# A minibinder against a Pantoea LexA repressor DNA-binding domain-containing protein

The target was a LexA repressor DNA-binding domain-containing protein from Pantoea, or possibly one domain of it.

Target sequence: MKTSFSDKSQWGILEYLFRIYPRTMSEDEVRKEFGNPHNKGLVSNVRQLISEGSIEKTAIVKIMGRDAVSATGLRITRDGTRLVRKSLNNN

Starting binder sequence: MKLTKREIKAIKKEVRISLFGAYYEYKQYKKMGASDEILERIKREIKWLEKLMSELNEELAEVEEEEEEEEAQ

This is the structural model for those sequences.
Amino acid sequence: MKTSFSDKSQWGILEYLFRIYPRTMSEDEVRKEFGNPHNKGLVSNVRQLISEGSIEKTAIVKIMGRDAVSATGLRITRDGTRLVRKSLNNN
Amino acid sequence: MKLTKREIKAIKKEVRISLFGAYYEYKQYKKMGASDEILERIKREIKWLEKLMSELNEELAEVEEEEEEEEAQ
């Protein structure tokens, strides 16, 4: 999946996190669904979602000086759930 | 005259709701076996909304740069 920066990828992330809430993902699950947690495109998309308040700031961590998506930190916020609910009801 | 940062963010949020809804709608209609005509119409809406998002992101960046310059004076 995915491009380095895309609204479609960001929707995929939010939809998935919304569907599994309140469960968090395992590291294997992140790799299967979203790919390599160090991938710059994935990190960039997650940073956009953090920036707008849709997912928790804990979703990005530094590992060995490099940014990575944290499986346990990758959680949808209340604002994120509102965005998804509104999107699902927009007909 | 240009929109304020707050106004751009508000419009962007609304466009994002429409865009995400269109992504969901496309997936649902494709699963139900909708015609190519229906799917193409949704694809065109998605492309339009993605373009609008890109333009809003550019405008927001310009407004944020202008704010930084004003605060630096």

Every structure and binding outcome described here was computed rather than measured.

## The middle of the binder's first helix

The first mutant put aspartate in place of the binder's Ile17, asparagine in place of Ser18 and tryptophan in place of Tyr23. Computed binding went down sharply. Ile17 had rested against the target's Lys86 and Asn90, and Ser18 had grazed that asparagine. Tyr23 had lain across the target's Asp7, Lys8 and Trp11, with a hydrogen bond to the Lys8 backbone. The mutant could not be placed reliably on the target, and the blame could not be divided among the swaps. The starting design remained the template, meaning the best design so far, on which each new mutant was built.

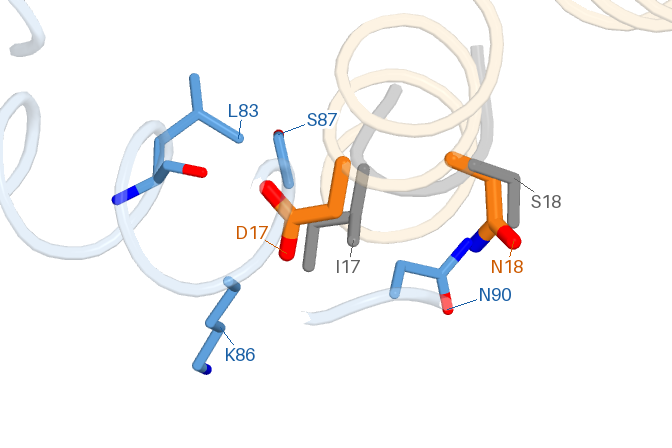
Aspartate in place of Ile17 and asparagine in place of Ser18 are laid onto the template's pose near target Lys86 and Asn90, with old side chains gray, new ones orange and target residues blue. Dashes in these pictures mark polar contacts in a single prediction; the description keeps to bonds found in a majority of the models.

Threonine in place of the binder's Arg16 was predicted to diminish binding greatly. The arginine had formed salt bridges with the target's Asp7 and Glu52 and a hydrogen bond to its Gln10. Threonine is short and uncharged, so it probably could neither reach this acidic patch nor complement it, and no convincing complex emerged.

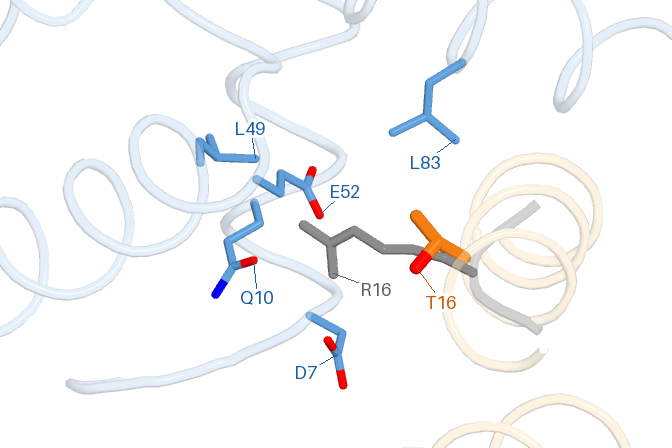
Threonine in place of Arg16 is laid onto the template's pose beside target Asp7, Gln10 and Glu52.

With glutamate in place of Ile17 and leucine in place of Tyr24, the modelled interface deteriorated badly, leaving the binder's position uncertain. Tyr24 had leaned on the target's Trp11 and Leu88. Losing that ring may have cost nonpolar contact, and a carboxylate may have been a poor substitute for isoleucine against the stem of target Lys86, but either swap could have been responsible.

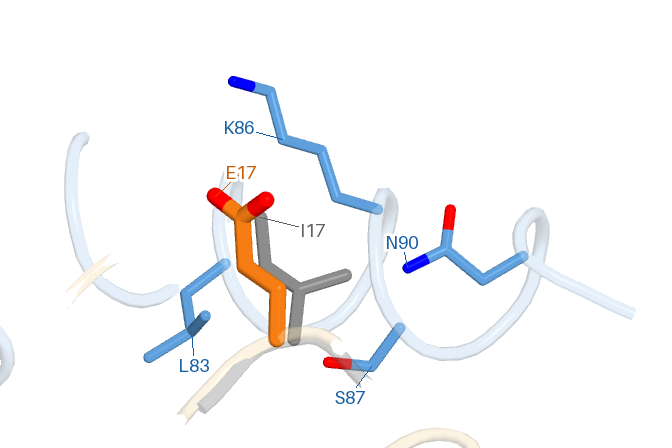
Glutamate in place of Ile17 is shown with target Leu83, Lys86, Ser87 and Asn90.

The next mutant had histidine in place of Leu19, leucine in place of Phe20 and threonine in place of Gly21. The combination was predicted to be very damaging and gave no dependable binding mode. In the template, Leu19 touched target Asp7, Phe20 sat against target Trp11 and Leu83, and Gly21 just brushed target Ser87. A smaller side chain at 20 might have left a gap, and a larger one at 21 might have crowded the target.

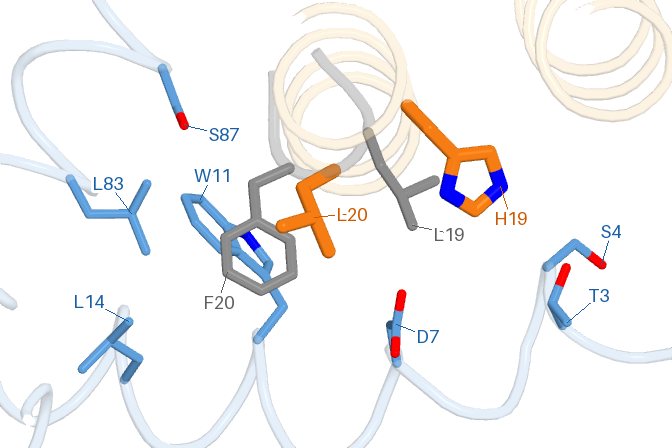
Leucine in place of Phe20 and histidine in place of Leu19 appear near target Asp7, Trp11 and Leu83.

## Both binder helices around the target's Asp7 and Trp11

Valine in place of Lys13 came together with tyrosine in place of Asn57, on the binder's second helix. Computed binding went up, and this mutant became the template. Neither old residue had made lasting contact with the target, and Val13 made none either. Tyr57, however, reached the target's Phe5 and Gln48 and hydrogen-bonded to its Asp7, a mixed surface well suited to a ring tipped with a hydroxyl. Elsewhere, binder Lys12 gained a salt bridge to target Glu52, while binder Arg16 stopped packing against that glutamate. The tyrosine looked the likelier contributor, although the swaps were not tested separately.

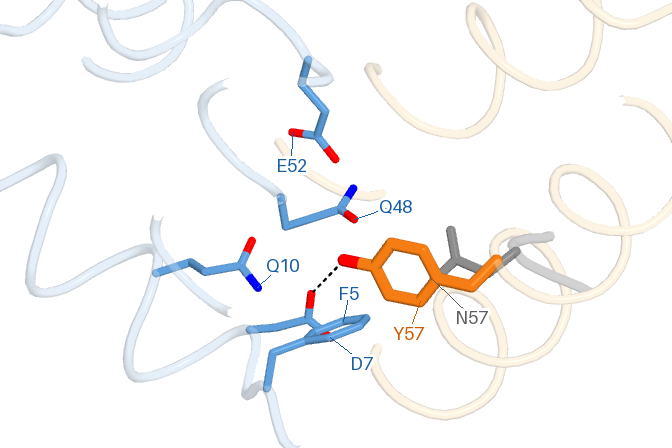
Tyrosine in place of Asn57 is shown among target Phe5, Asp7, Gln10 and Gln48.

Asparagine in place of Lys12, paired with arginine in place of Tyr23, sent computed binding far down. The swaps removed both the charge that had just paired with target Glu52 and the ring that covered target Lys8 and Trp11. With no trustworthy complex to inspect, either loss remained a plausible cause.

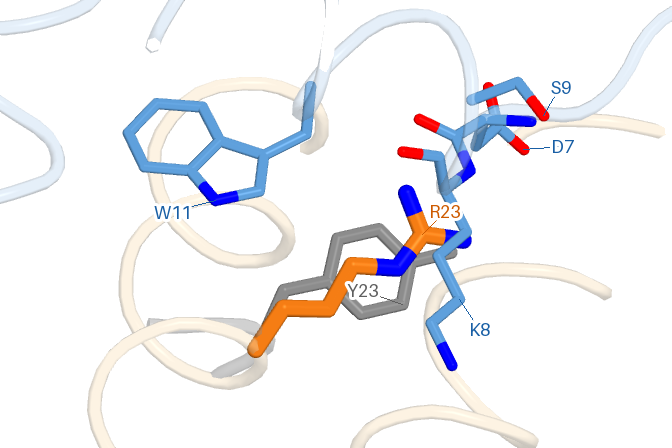
Arginine in place of Tyr23 is laid onto the template's pose near target Asp7, Lys8 and Trp11.

Another mutant combined serine in place of Ile17, tyrosine in place of Phe20 and histidine in place of Tyr57. The modelled interface deteriorated markedly, though the binder could still be placed. Tyr20 kept the contacts with target Trp11 and Leu83. Ser17 stayed against target Lys86, lost Asn90 and made a backbone hydrogen bond to target Ser87, while binder Glu14 gained a salt bridge to Lys86. The clearest loss was at His57, which only skimmed target Gln48 and no longer engaged Phe5 or Asp7. That may have outweighed the gains, although the added hydroxyl at 20 could also have carried a cost.

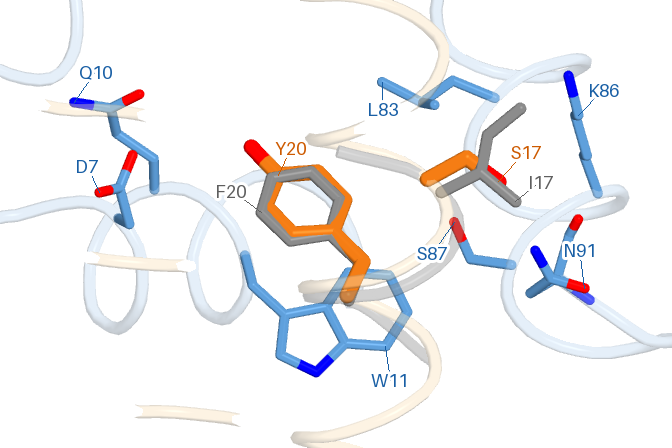
Tyrosine in place of Phe20 and serine in place of Ile17 are shown with target Trp11, Leu83, Lys86 and Ser87.

On its own, arginine in place of Phe20 was predicted to be severely damaging, and the binder found no well-defined position. The target's Trp11 and Leu83 had offered the phenyl ring a greasy surface. Arginine would presumably have had to bury some of its charge there while supplying less nonpolar contact.

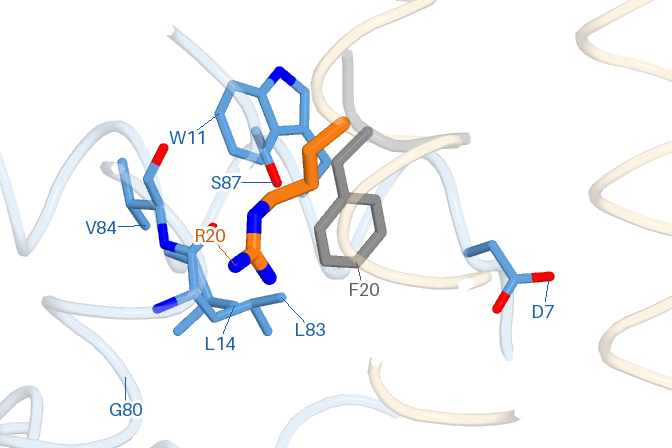
Arginine in place of Phe20 is laid onto the template's pose among target Trp11, Leu14 and Leu83.

With arginine in place of Ile17 and threonine in place of Tyr57, computed binding went down steeply. Arg17 still touched target Lys86 but not Asn90, and Thr57 had no persistent contact. The salt bridge from binder Lys12 to target Glu52 disappeared, as did the packing of binder Met53 against target Asp7. A new contact between binder Glu50 and target Ser4 evidently did not compensate. The pattern suggested that Tyr57 helped seat this side of the interface, though a positive charge next to target Lys86 may have hurt too.

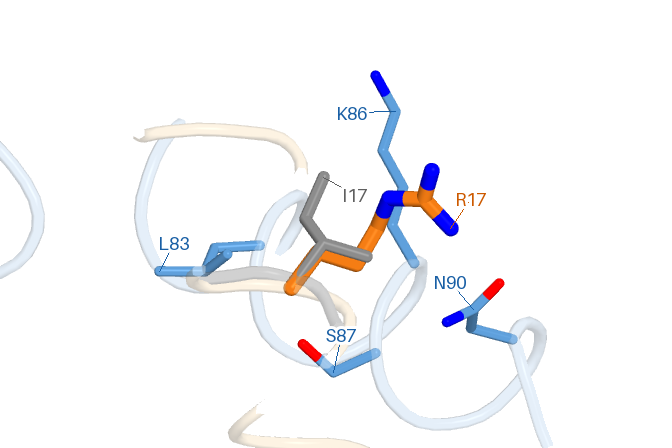
Arginine in place of Ile17 appears beside target Leu83, Lys86, Ser87 and Asn90.

Lysine in place of Leu19 was predicted to diminish binding drastically. Leucine had packed against the target's Asp7, so a salt bridge might have seemed within reach, yet no reliable complex formed. That aspartate already had partners in binder Arg16 and Tyr57, and position 19 may have been more useful for compact nonpolar packing than for another charge.

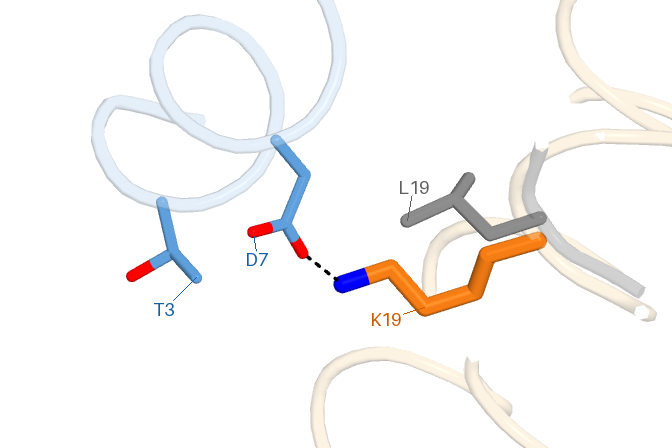
Lysine in place of Leu19 is shown with target Thr3 and Asp7.

When lysine stood in place of Tyr23, the modelled interface deteriorated severely and the binder's placement became unclear. A flexible chain probably could not reproduce the ring's broad contact with target Asp7, Lys8 and Trp11 together with its hydrogen bond to the backbone. It would also have brought a like charge close to target Lys8.

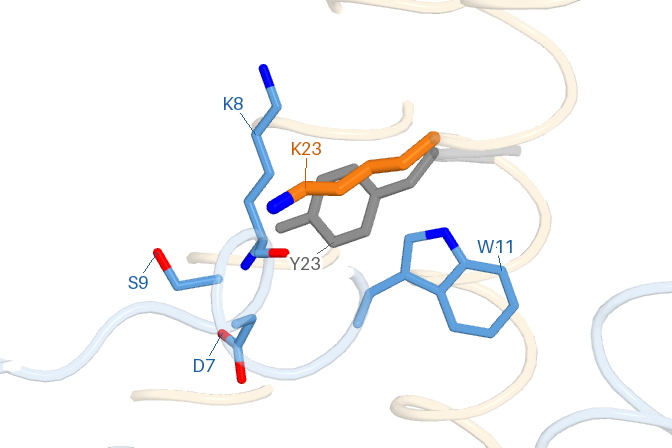
Lysine in place of Tyr23 is laid onto the template's pose beside target Asp7, Lys8 and Trp11.

Phenylalanine in place of Leu19, aspartate in place of Phe20 and isoleucine in place of Tyr57 were together predicted to be highly damaging. No credible arrangement of the two chains remained. A carboxylate facing target Trp11 and Leu83 was an obvious suspect, but the mutant also added bulk near target Asp7 and removed the tyrosine that had hydrogen-bonded to it.

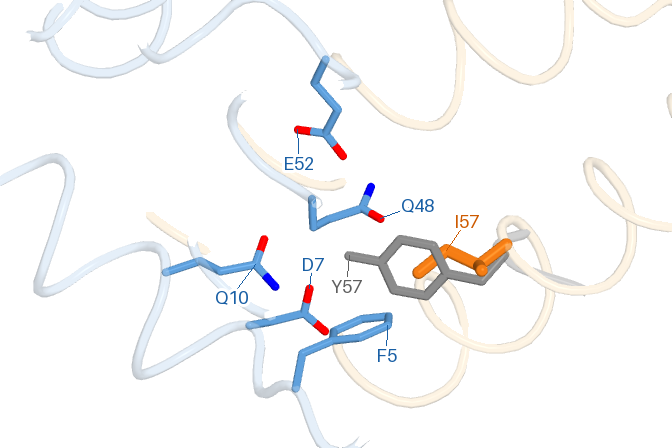
Isoleucine in place of Tyr57 is laid onto the template's pose near target Phe5, Asp7 and Gln48.

## The first helix beside the target's Lys86 and Glu52

Glutamine in place of Ile17 and leucine in place of Ser18 brought computed binding down, though less than the earlier mutants involving position 17. Gln17 lay against target Leu83 and Lys86 but gave up Asn90, and Leu18 made no consistent contact. Binder Arg16 regained its packing against target Glu52. These modest changes did not clearly explain the decline.

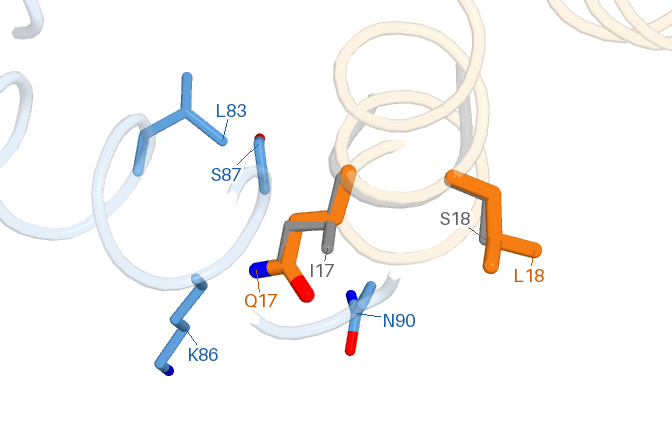
Glutamine in place of Ile17 and leucine in place of Ser18 are shown near target Leu83, Lys86 and Asn90.

The next mutant carried arginine in place of Lys9, proline in place of Ser18 and, on the binder's second helix, lysine in place of Trp48. The set was predicted to boost binding, and this mutant took over as the template. Arg9 reached the target's Ser51, whereas Lys9 had held no stable contact. Pro18 only grazed target Asn90, as serine had, and binder position 48 stayed out of the interface. Binder Lys12 gained a hydrogen bond to target Gln48, and binder Val13 and Arg16 settled against target Glu52. Proline usually strains a helix, so it may have shifted this one slightly, or simply been carried along by a helpful partner swap.

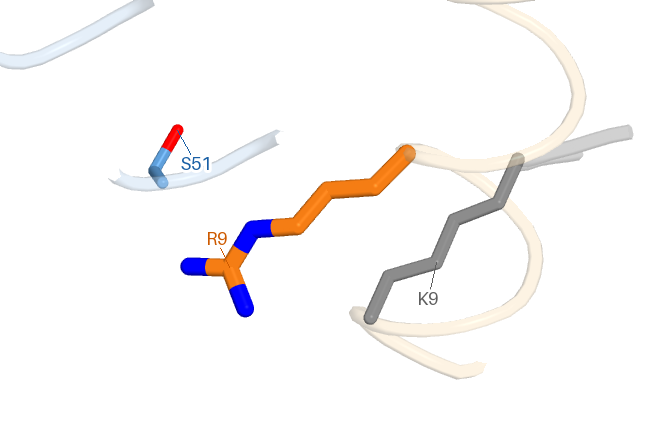
Arginine in place of Lys9 is shown next to target Ser51.

With lysine in place of Arg16, the modelled interface improved, and the swap was carried into the template. Lys16 kept the hydrogen bond to target Gln10 and the packing and salt bridge with target Glu52, but gave up the salt bridge to target Asp7. Binder Phe20 now touched that aspartate, and binder Ile17 gained a backbone hydrogen bond to target Ser87. The slimmer cation may have let the helix sit more snugly while retaining the reach and charge that threonine had lacked.

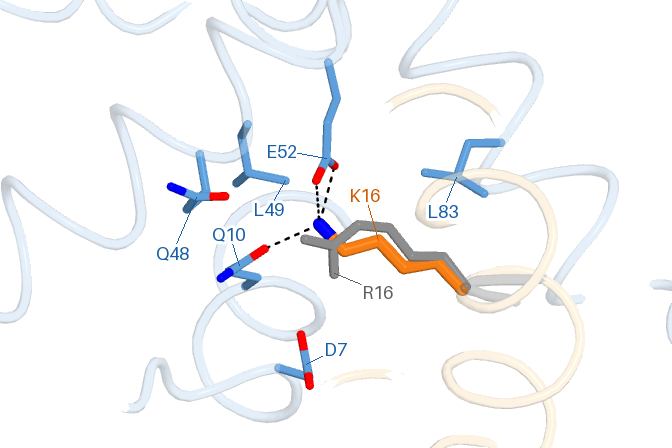
Lysine in place of Arg16 appears among target Asp7, Gln10 and Glu52.

## The first helix across the target's Gln10 and Trp11

Arginine in place of Tyr23, this time alone, was predicted to be strongly damaging and left no dependable binding mode. As with lysine at this position, the likely reason was that a flexible cation had replaced a ring fitted against target Trp11 and Lys8.

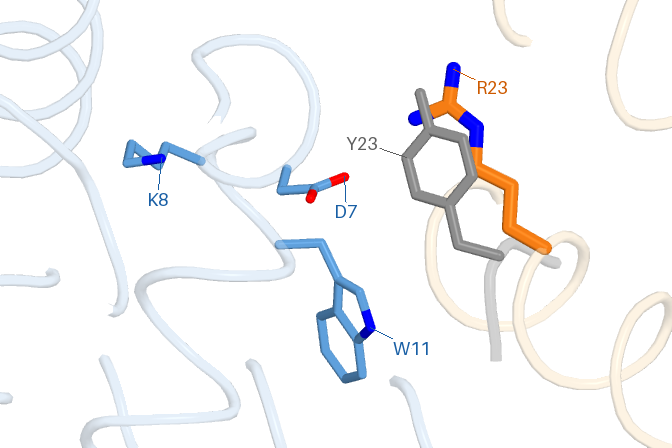
Arginine in place of Tyr23 is shown with target Asp7, Lys8 and Trp11.

Isoleucine in place of Lys16, together with arginine in place of Tyr24, took computed binding down a long way, and the complex could not be modelled with confidence. Isoleucine could not supply the polar links to target Gln10 and Glu52, and arginine put a charge where a ring had met target Trp11 and Leu88. Their separate costs remained unknown.

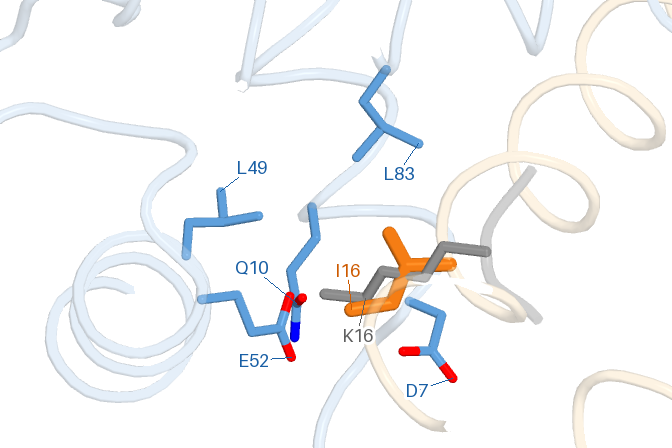
Isoleucine in place of Lys16 is laid onto the template's pose near target Asp7, Gln10 and Glu52.

## The interface as a whole

The best design overall was the mutant that introduced lysine in place of Arg16. It also inherited Arg9, Val13, Pro18, Lys48 and Tyr57. Its interface was confidently modelled, and its computed binding was far above that of the starting design.

Final binder sequence: MKLTKREIRAIKVEVKIPLFGAYYEYKQYKKMGASDEILERIKREIKKLEKLMSELYEELAEVEEEEEEEEAQ

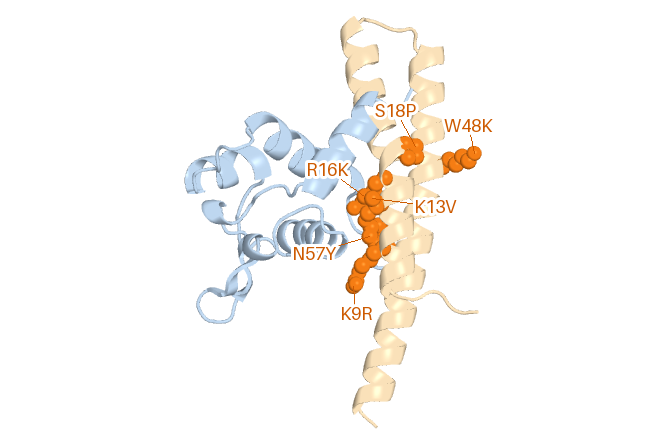
The whole final complex is shown with the target pale blue, the binder pale orange and the side chains that differ from the start as orange spheres.

The predictions favored an aromatic face on the binder's first helix, with Phe20, Tyr23 and Tyr24 gathered around the target's Trp11 and extending to its Lys8, Leu83 and Leu88. Aliphatic Ile17 and Leu19 flanked that face. Single swaps supported the importance of positions 19, 20 and 23, whereas 17 and 24 were changed only in combination.

Toward the target's Gln10 and Glu52, the models favored a long, positively charged side chain at binder position 16, with lysine ahead of arginine. Binder Arg9, Lys12 and Val13 extended the contact along target Gln48, Ser51 and Glu52. On the second helix, the favored designs had tyrosine at 57, which in the final model packed against target Phe5, Asp7 and Gln48 and hydrogen-bonded to Asp7 and Gln10. Beside it, binder Met53 touched target Asp7, and binder Glu58 formed a salt bridge with target Lys2.

The predictions argued most directly against positive charge at binder positions 19, 20 and 23, even with the target's Asp7 nearby, and against a short, neutral residue at 16. With less certainty, since other swaps were always present, they also disfavored polar or charged side chains at 17 and giving up the tyrosine at 24 or 57.